The target is a winged helix-turn-helix domain-containing protein from Bacillales.

Target sequence: MACMTDTGHLSESAKKLLKSIEKDNLTAQEISKKVGLPLFKVRSSLREMEELDLVVKDGDKFKMAPRAKEYFG

Starting nanobody, numbered sequentially along the chain: DVQLVESGGGLVQAGGSLRLSCAASGFTSIGVIEYWGRQAPGKGREWVSGILVPEGHIAYASSVKGRFTISRDNAKNTLYLQMNNLKPEDTALYYCVKIVLERDPSTGQLRPSKYWGQGTQVTVSS

This is the structural model for those sequences.
Amino acid sequence: MACMTDTGHLSESAKKLLKSIEKDNLTAQEISKKVGLPLFKVRSSLREMEELDLVVKDGDKFKMAPRAKEYFG
Amino acid sequence: DVQLVESGGGLVQAGGSLRLSCAASGFTSIGVIEYWGRQAPGKGREWVSGILVPEGHIAYASSVKGRFTISRDNAKNTLYLQMNNLKPEDTALYYCVKIVLERDPSTGQLRPSKYWGQGTQVTVSS
């Protein structure tokens, strides 16, 4: 998985991605530029984190889900 | 067969307490996220409290913080919700959700899978 280790922990890249959208709603392309990850990895991680209820898609932009803010806040 | 069974609901007076249980059976997979949600009649689903299982991060919705406590018994694979100082607005069907990593037997790759139970009714009278 792009966002999880084999033991079920969030990867370091996934944590970096989540932090990048903590305060702002960003497109996948903007996230890729901000965190320095290839766009295909960002898109894969966002899809997986959406399935985990940690990220919410709003049009072309992504934001940290309210519950994710409570876990990490 | 994989199964989640909630229990512990019932009728209670305002100010009272209940302890909900979510017993998981048939899981051989790595737990990632476990949470309680609730749905009051005629309303949408509301996330109540959750755990990021390997990391141990616990979170609560603002409406229940300080009154509800989530916990987990790893040996029994059971998730709990201790609900204190209950209010009529806590009346709802409470359900648990478990997100696990499951290995596809044909490919060997891990993927997330989401499971939920039928729920247990909590009714708080004034």

All structures here are model-generated, and every effect on binding is predicted from them rather than measured.

The first mutant combines Leu52Ile, Ile58Pro and Leu101Phe, and predicted affinity falls sharply from the starting design, which remains the current lead. Originally, the binder's Leu52 in CDR2 rests against target Tyr71 and Phe72, Ile58 only grazes the target, and Leu101 in CDR3 meets target Met1. The mutant has no reliable pose, though proline may distort the CDR2 backbone.

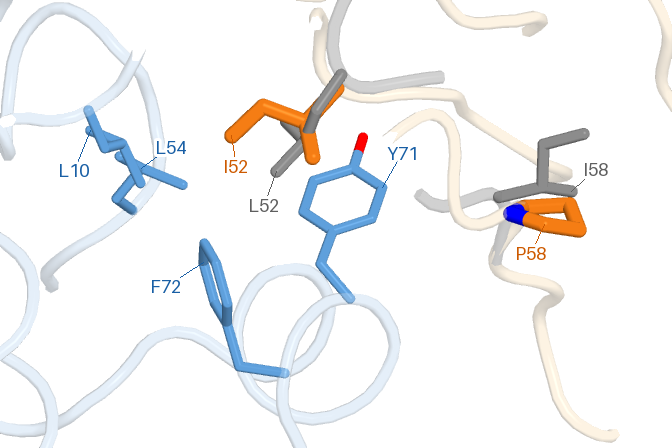
Leu52Ile and Ile58Pro near target Tyr71 and Phe72, with old side chains gray, new ones orange and target residues blue. The close-ups each come from a single predicted structure, whose polar contacts are dashed; the text follows the consensus of the predictions, so the two can differ.

Tyr35Arg, Pro54Ser and Arg111Asn together score below the current lead. Of the replaced residues, only Pro54 in CDR2 makes substantial contact, lying against the target's loop at Gly8 and His9. Serine offers less nonpolar surface, but the new complex is too uncertain to confirm that this matters.

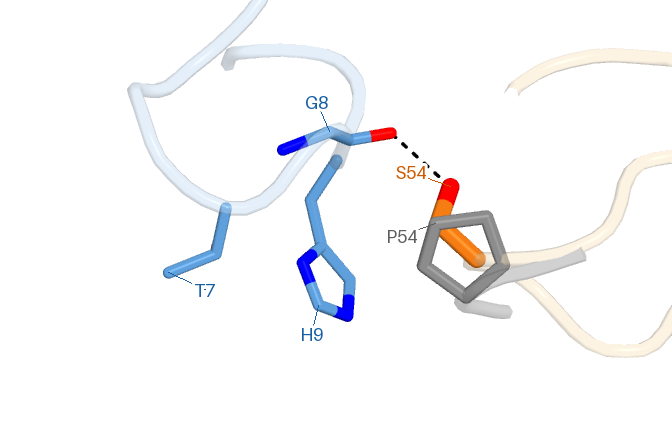
Pro54Ser beside target Thr7, Gly8 and His9.

Pairing Gly50Pro with Pro112Ala is predicted to impair binding severely. Gly50 sits at the edge of target Tyr71, while Pro112 in CDR3 leans on target Met1. No dependable pose emerges. Adding one proline and removing another could reshape both loops, since proline tightly restricts the backbone.

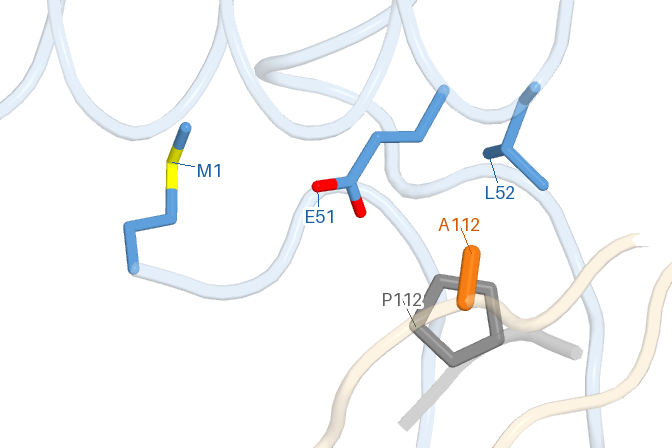
Pro112Ala with target Met1, Glu51 and Leu52.

For Val32Ile, Gly50Lys, Leu52His and Leu101Arg, the predicted effect is negative. The original residues all face hydrophobic groups on the target: Val32 meets Met4, Gly50 and Leu52 lie by Tyr71, and Leu101 meets Met1. Charged or polar replacements plausibly suit these surroundings poorly, although their placement is unresolved.

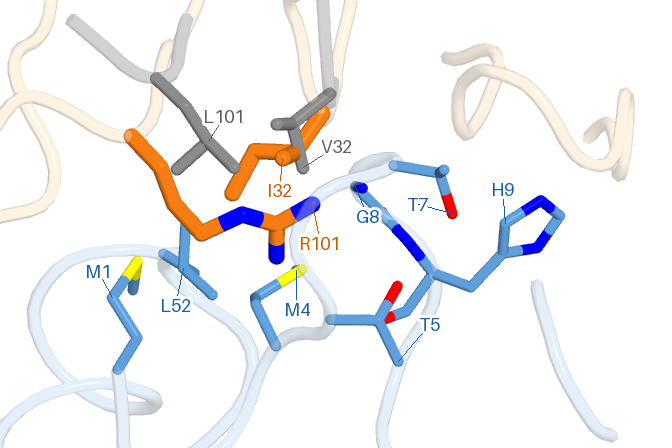
Leu101Arg and Val32Ile, laid onto the earlier design's pose, near target Met1, Met4 and Gly8.

With Leu52Ser, Glu55Asp and Leu110Trp, predicted affinity drops steeply. In the current lead, Glu55 in CDR2 touches target His9 and hydrogen-bonds to the backbone of target Leu10, and Leu110 contacts target Asp6. The mutant cannot be placed with confidence, but serine would supply little of the surface that leucine presents to the target's aromatic pair, Tyr71 and Phe72.

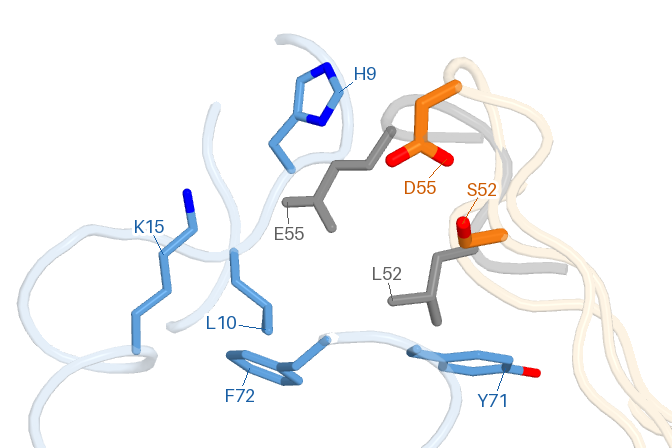
Glu55Asp and Leu52Ser with target His9, Leu10, Tyr71 and Phe72.

The mutant carrying Tyr35Ala and Ile99Phe scores below the current lead. Tyr35 in CDR1 skims target Asp53, Arg67 and Tyr71, and Ile99 in CDR3 sits against target Leu52. Alanine might leave a gap, or a rigid ring might fit poorly at position 99; the uncertain pose cannot distinguish these possibilities.

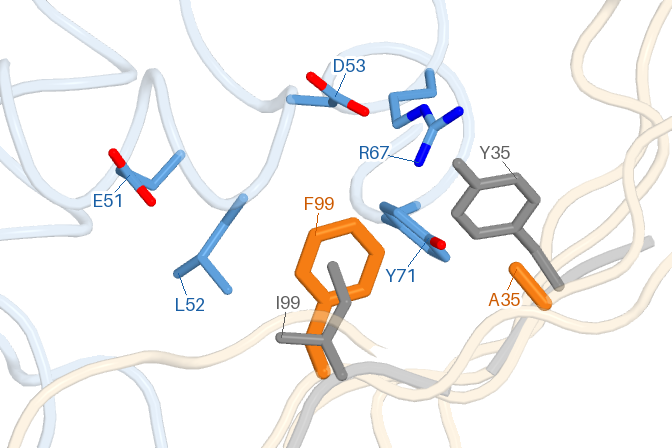
Ile99Phe and Tyr35Ala near target Leu52, Asp53 and Arg67.

Pro54Gly with His57Arg is predicted to improve binding greatly, and this mutant becomes the current lead. Gly54 trades proline's side-chain contact for a backbone hydrogen bond to target His9. Where His57 only brushed the target's aromatic pair, Arg57 lies along both rings and hydrogen-bonds to the Tyr71 backbone, a good use of its long chain and polar tip. Nearby, the binder's Glu55 shifts its packing from target His9 to Leu10. Either mutation, or both, could account for the gain.

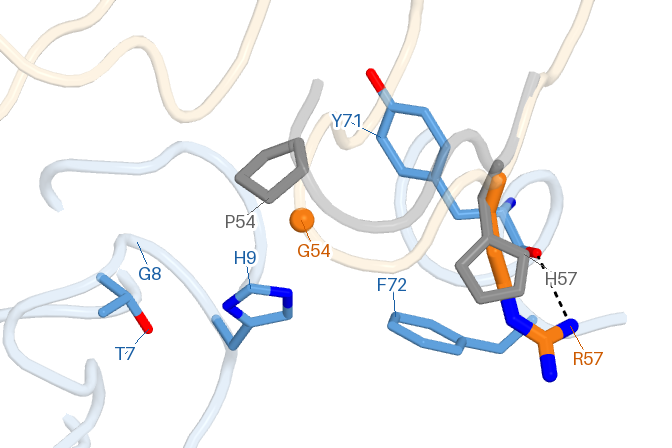
Pro54Gly and His57Arg with target Gly8, His9, Tyr71 and Phe72.

Ile33Gln, Ala59Glu and Arg111Met have a strongly negative predicted effect. Ile33 in CDR1 had covered target Leu52, and Ala59 in CDR2 had nestled against target Glu70 and Tyr71. There is no trustworthy new pose, but glutamine would bring polarity to a hydrophobic contact, and glutamate would put negative charge beside target Glu70.

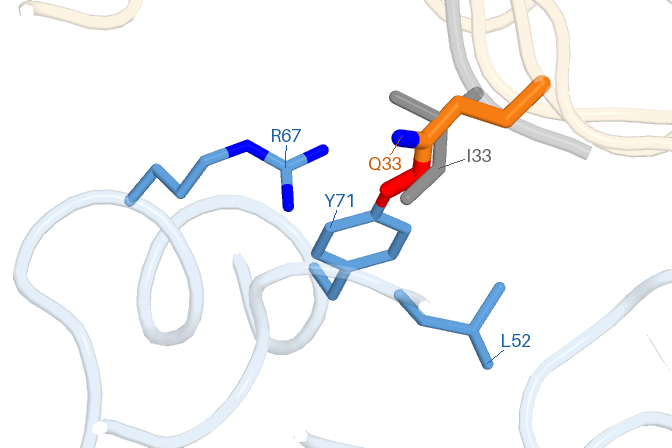
Ile33Gln near target Leu52, Arg67 and Tyr71.

Ile33Leu plus Leu52Tyr scores far below the current lead. Both replace aliphatic residues that touch the target, at its Leu52 and its aromatic pair respectively. The model finds no convincing arrangement. Altered branching and a bulkier ring may matter here, since similar chemistry does not guarantee a similar fit.

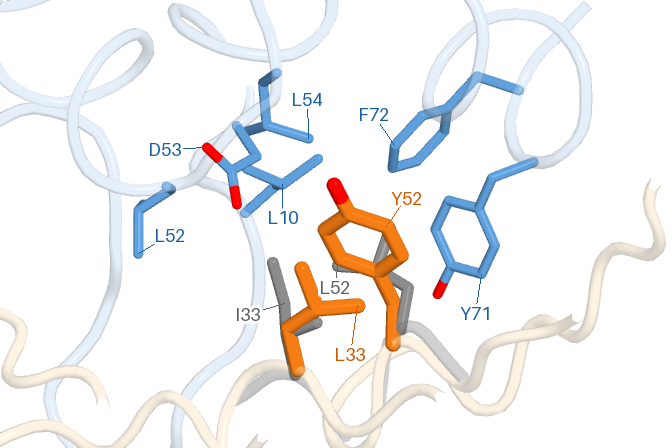
Leu52Tyr and Ile33Leu among target Leu52, Leu54, Tyr71 and Phe72.

Predicted affinity falls with Glu55Ser, Arg57Ser and Gln109Gly. Glu55 had bonded to the target's Leu10 backbone and formed a salt bridge with its Lys15, while Arg57 had held the aromatic pair. The serines barely reach the target, and position 109 has no steady contact either way. Those lost CDR2 interactions probably outweigh gains elsewhere, including a hydrogen bond from the binder's Tyr35 to target Asp53.

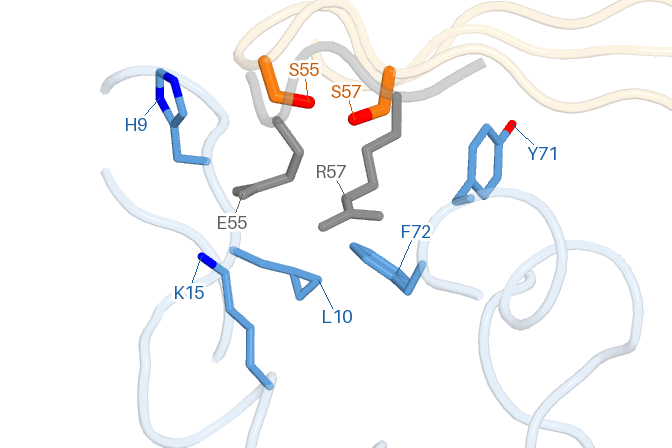
Glu55Ser and Arg57Ser with target Leu10, Lys15, Tyr71 and Phe72.

Combining Tyr35Val, Gly50Phe, Leu52Phe and Gly54Arg is predicted to impair binding substantially. The current lead has Gly50 and Leu52 beside target Tyr71, and the Gly54 backbone bonded to target His9. Enlarging all three could crowd CDR2, though the complex is too poorly defined to locate any clash.

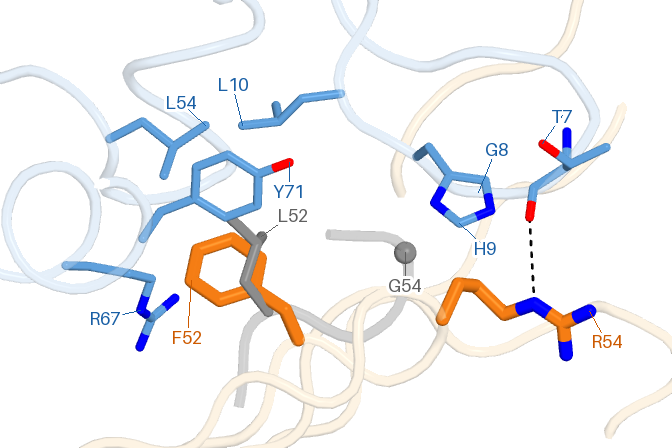
Leu52Phe and Gly54Arg near target His9, Leu10 and Tyr71.

Tyr35Arg and Leu110Phe give a large fall in predicted affinity. Tyr35 had lightly touched target Asp53 and Arg67; Arg35 forms a salt bridge with the former but approaches the positive charge of the latter. Phe110 keeps leucine's contact with target Asp6 and loses the one with Met1. Repulsion may offset the bridge, a reminder to check every charge around a new ion pair.

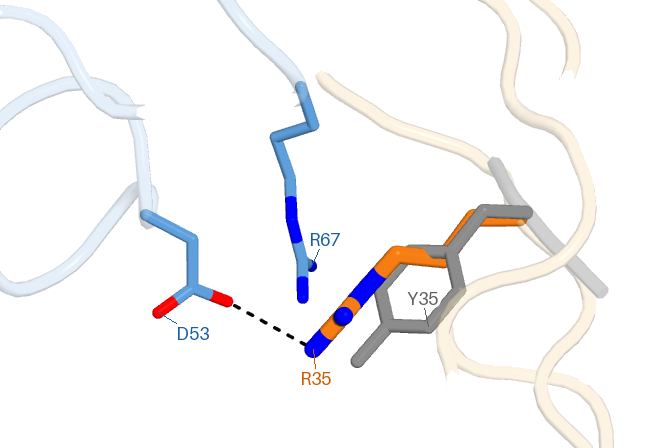
Tyr35Arg with target Asp53 and Arg67.

Gly31Ser, Glu55Asp, Gln109Glu and Ser113Arg have a positive predicted effect and are all carried into the current lead. The shorter Asp55 preserves the bond to the target's Leu10 backbone and the bridge to its Lys15. Positions 31 and 113 still make no steady contact, and Glu109 comes near the like charge of target Glu48. The binder's Pro112 gains contact with target Leu52, but overall the contacts do not clearly explain the improvement.

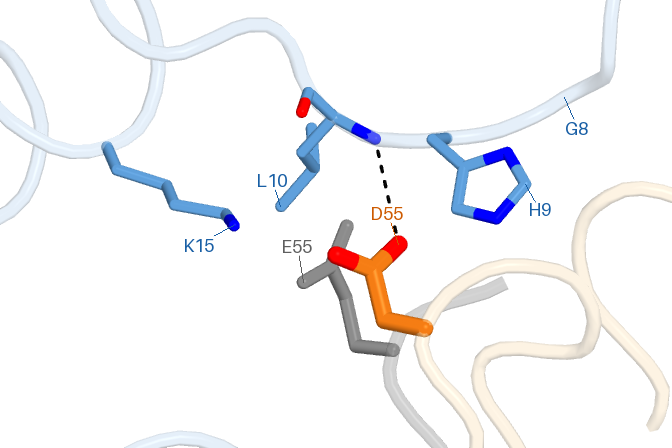
Glu55Asp beside target His9, Leu10 and Lys15.

The mutant with Ile30Phe, Asp55Gly, Arg57Tyr and Leu101Ser scores well below the current lead. Gly55 gives up the aspartate's hydrogen bond and salt bridge. Tyr57 still lies against the target's aromatic pair but lacks arginine's bond to the Tyr71 backbone. Ser101 hardly reaches target Met1, and position 30 moves from target Thr7 to Asp6. The lost polar anchors and thinner packing are likely contributors.

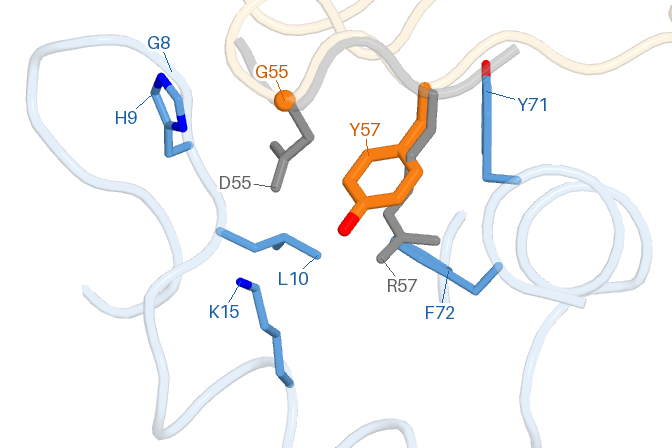
Arg57Tyr and Asp55Gly with target Leu10, Lys15, Tyr71 and Phe72.

Ala59His, Pro112Tyr and Lys114Leu are predicted to impair binding heavily. Compact Ala59 had fitted against target Glu70 and Tyr71, and Pro112 against target Met1, Glu51 and Leu52. Larger rings may not fit there, and leucine cannot reproduce the salt bridge from Lys114 to target Asp53. Without a credible pose, these remain inferences.

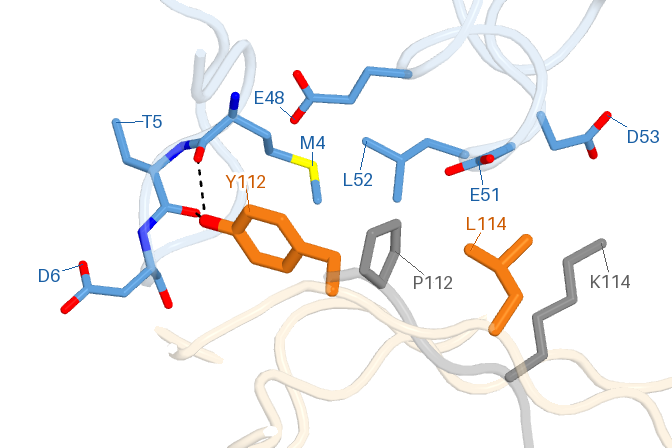
Pro112Tyr and Lys114Leu near target Glu51, Leu52 and Asp53.

For Ile30Gln, Ile33Val, Leu52Phe and Asp55Glu, the predicted effect is strongly negative. Phe52 extends beyond the target's aromatic pair to its Met4, Leu10 and Leu54. However, Gln30 loses target Thr7, Val33 barely reaches target Leu52, and Glu55 keeps its backbone hydrogen bond without the bridge to target Lys15. Broader contact at one position does not ensure a better interface; the ring may even displace its neighbors.

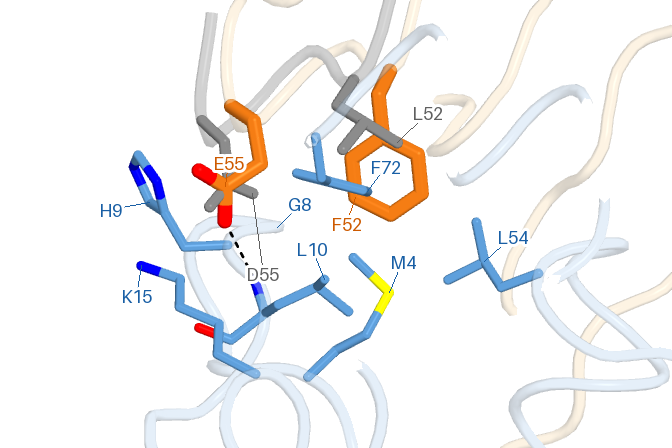
Leu52Phe and Asp55Glu among target Met4, Leu10, Lys15 and Phe72.

Predicted affinity falls a long way with Val32Met, Gly50Met, Ala59Ser and Arg111Trp. In the current lead, Val32 touches target Met4 and Gly8, Gly50 and Ala59 border target Tyr71, and Arg111 pairs with target Glu51 despite nearby Arg47. Tryptophan cannot form that salt bridge and the methionines add bulk, but the unresolved pose leaves the cause open.

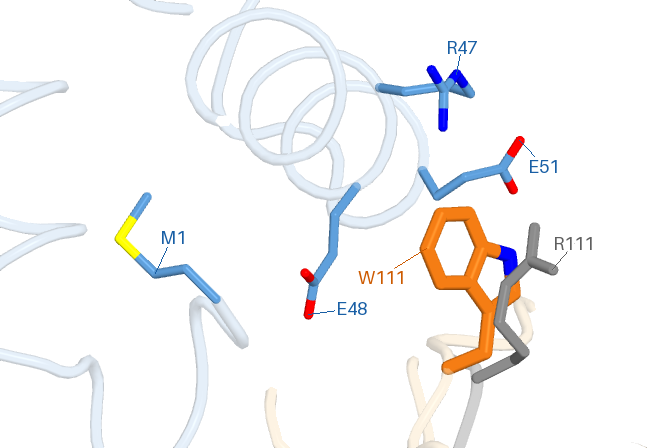
Arg111Trp with target Arg47, Glu48 and Glu51.

Gly54Tyr, Ile99Met and Leu101Phe are predicted to improve binding, making this mutant the current lead. Tyr54 retains the backbone hydrogen bond to target His9 and adds side-chain contact with target Gly8 and His9. Flexible Met99 reaches target Asp53 as well as Leu52. Phe101 spreads from target Met1 onto Met4, Glu48 and Leu52, and the binder's Glu109 gains a salt bridge with target Arg47. Fuller packing is a plausible explanation, though no single mutation can be credited. Leu101Phe also appeared in the first mutant, so a poorly scoring combination need not condemn each member.

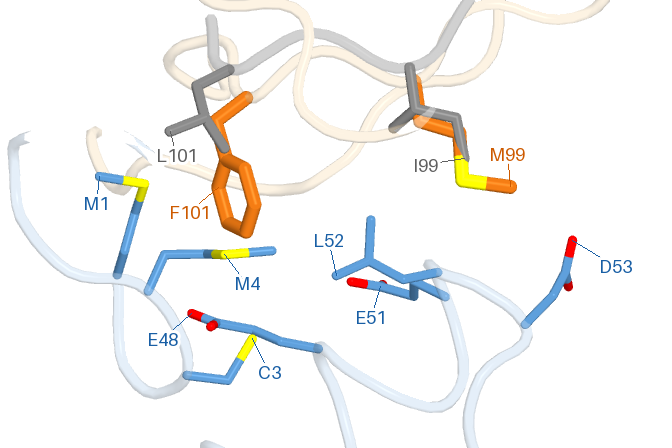
Leu101Phe and Ile99Met with target Met1, Met4, Glu48, Leu52 and Asp53.

Val32His, Asp55Ser and Phe101Ser together score far below the current lead. Val32 and Phe101 had both covered target Met4, and Asp55 had bonded to the target's Leu10 backbone. No pose is reliable, but the serines would plausibly sacrifice both that bond and the ring's broad hydrophobic contact.

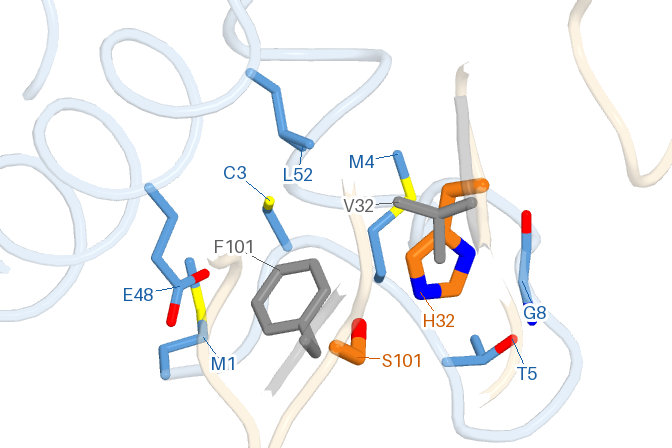
Val32His and Phe101Ser near target Met1, Met4, Glu48 and Leu52.

The best design overall therefore carries Gly31Ser, Pro54Tyr, Glu55Asp, His57Arg, Ile99Met, Leu101Phe, Gln109Glu and Ser113Arg. It has a confidently modelled interface, and its predicted binding is far better than that of the starting nanobody.

Final sequence: DVQLVESGGGLVQAGGSLRLSCAASGFTSISVIEYWGRQAPGKGREWVSGILVYDGRIAYASSVKGRFTISRDNAKNTLYLQMNNLKPEDTALYYCVKMVFERDPSTGELRPRKYWGQGTQVTVSS

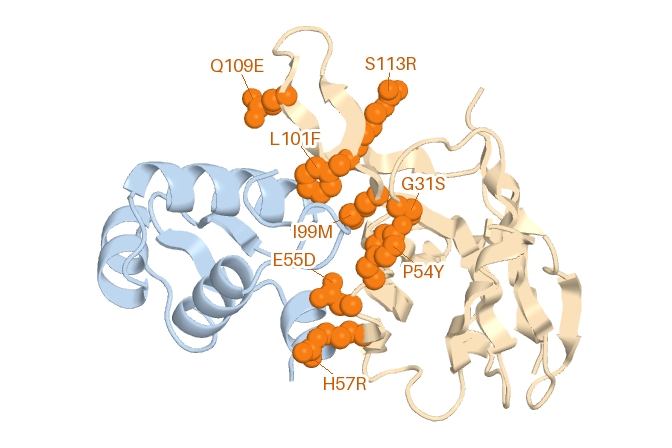
The final complex, with the target pale blue, the binder pale orange and side chains that differ from the start as orange spheres.

Against this target, the predictions favor well-fitted hydrophobic contacts supported by backbone hydrogen bonds. In CDR2, they favor leucine at 52 and arginine at 57 against target Tyr71 and Phe72, with small residues at 50 and 59. Along the target's Gly8 to Leu10 loop, they favor glycine or tyrosine at 54, whose backbone bonds to His9, and an acidic side chain at 55 to reach the Leu10 backbone.

The target's Met1, Met4 and Leu52 are best covered, in these models, by the binder's nonpolar Val32, Ile33, Met99, Phe101 and Pro112, while framework Trp47 rests on target Arg67 and Glu70. Charged binder residues complete the interface: Lys65 pairs with target Glu70, Glu109 with Arg47, Arg111 with Glu51, and Lys114 with Asp53.

The predictions argue against new prolines or added bulk at binder position 50, new proline at 58, replacing the binder's Leu52, shrinking 55, 57 or 101 to serine or glycine, and placing positive charge at 35 beside target Arg67. Because every mutant combines several mutations, these preferences are more secure as a pattern than as rules for individual residues.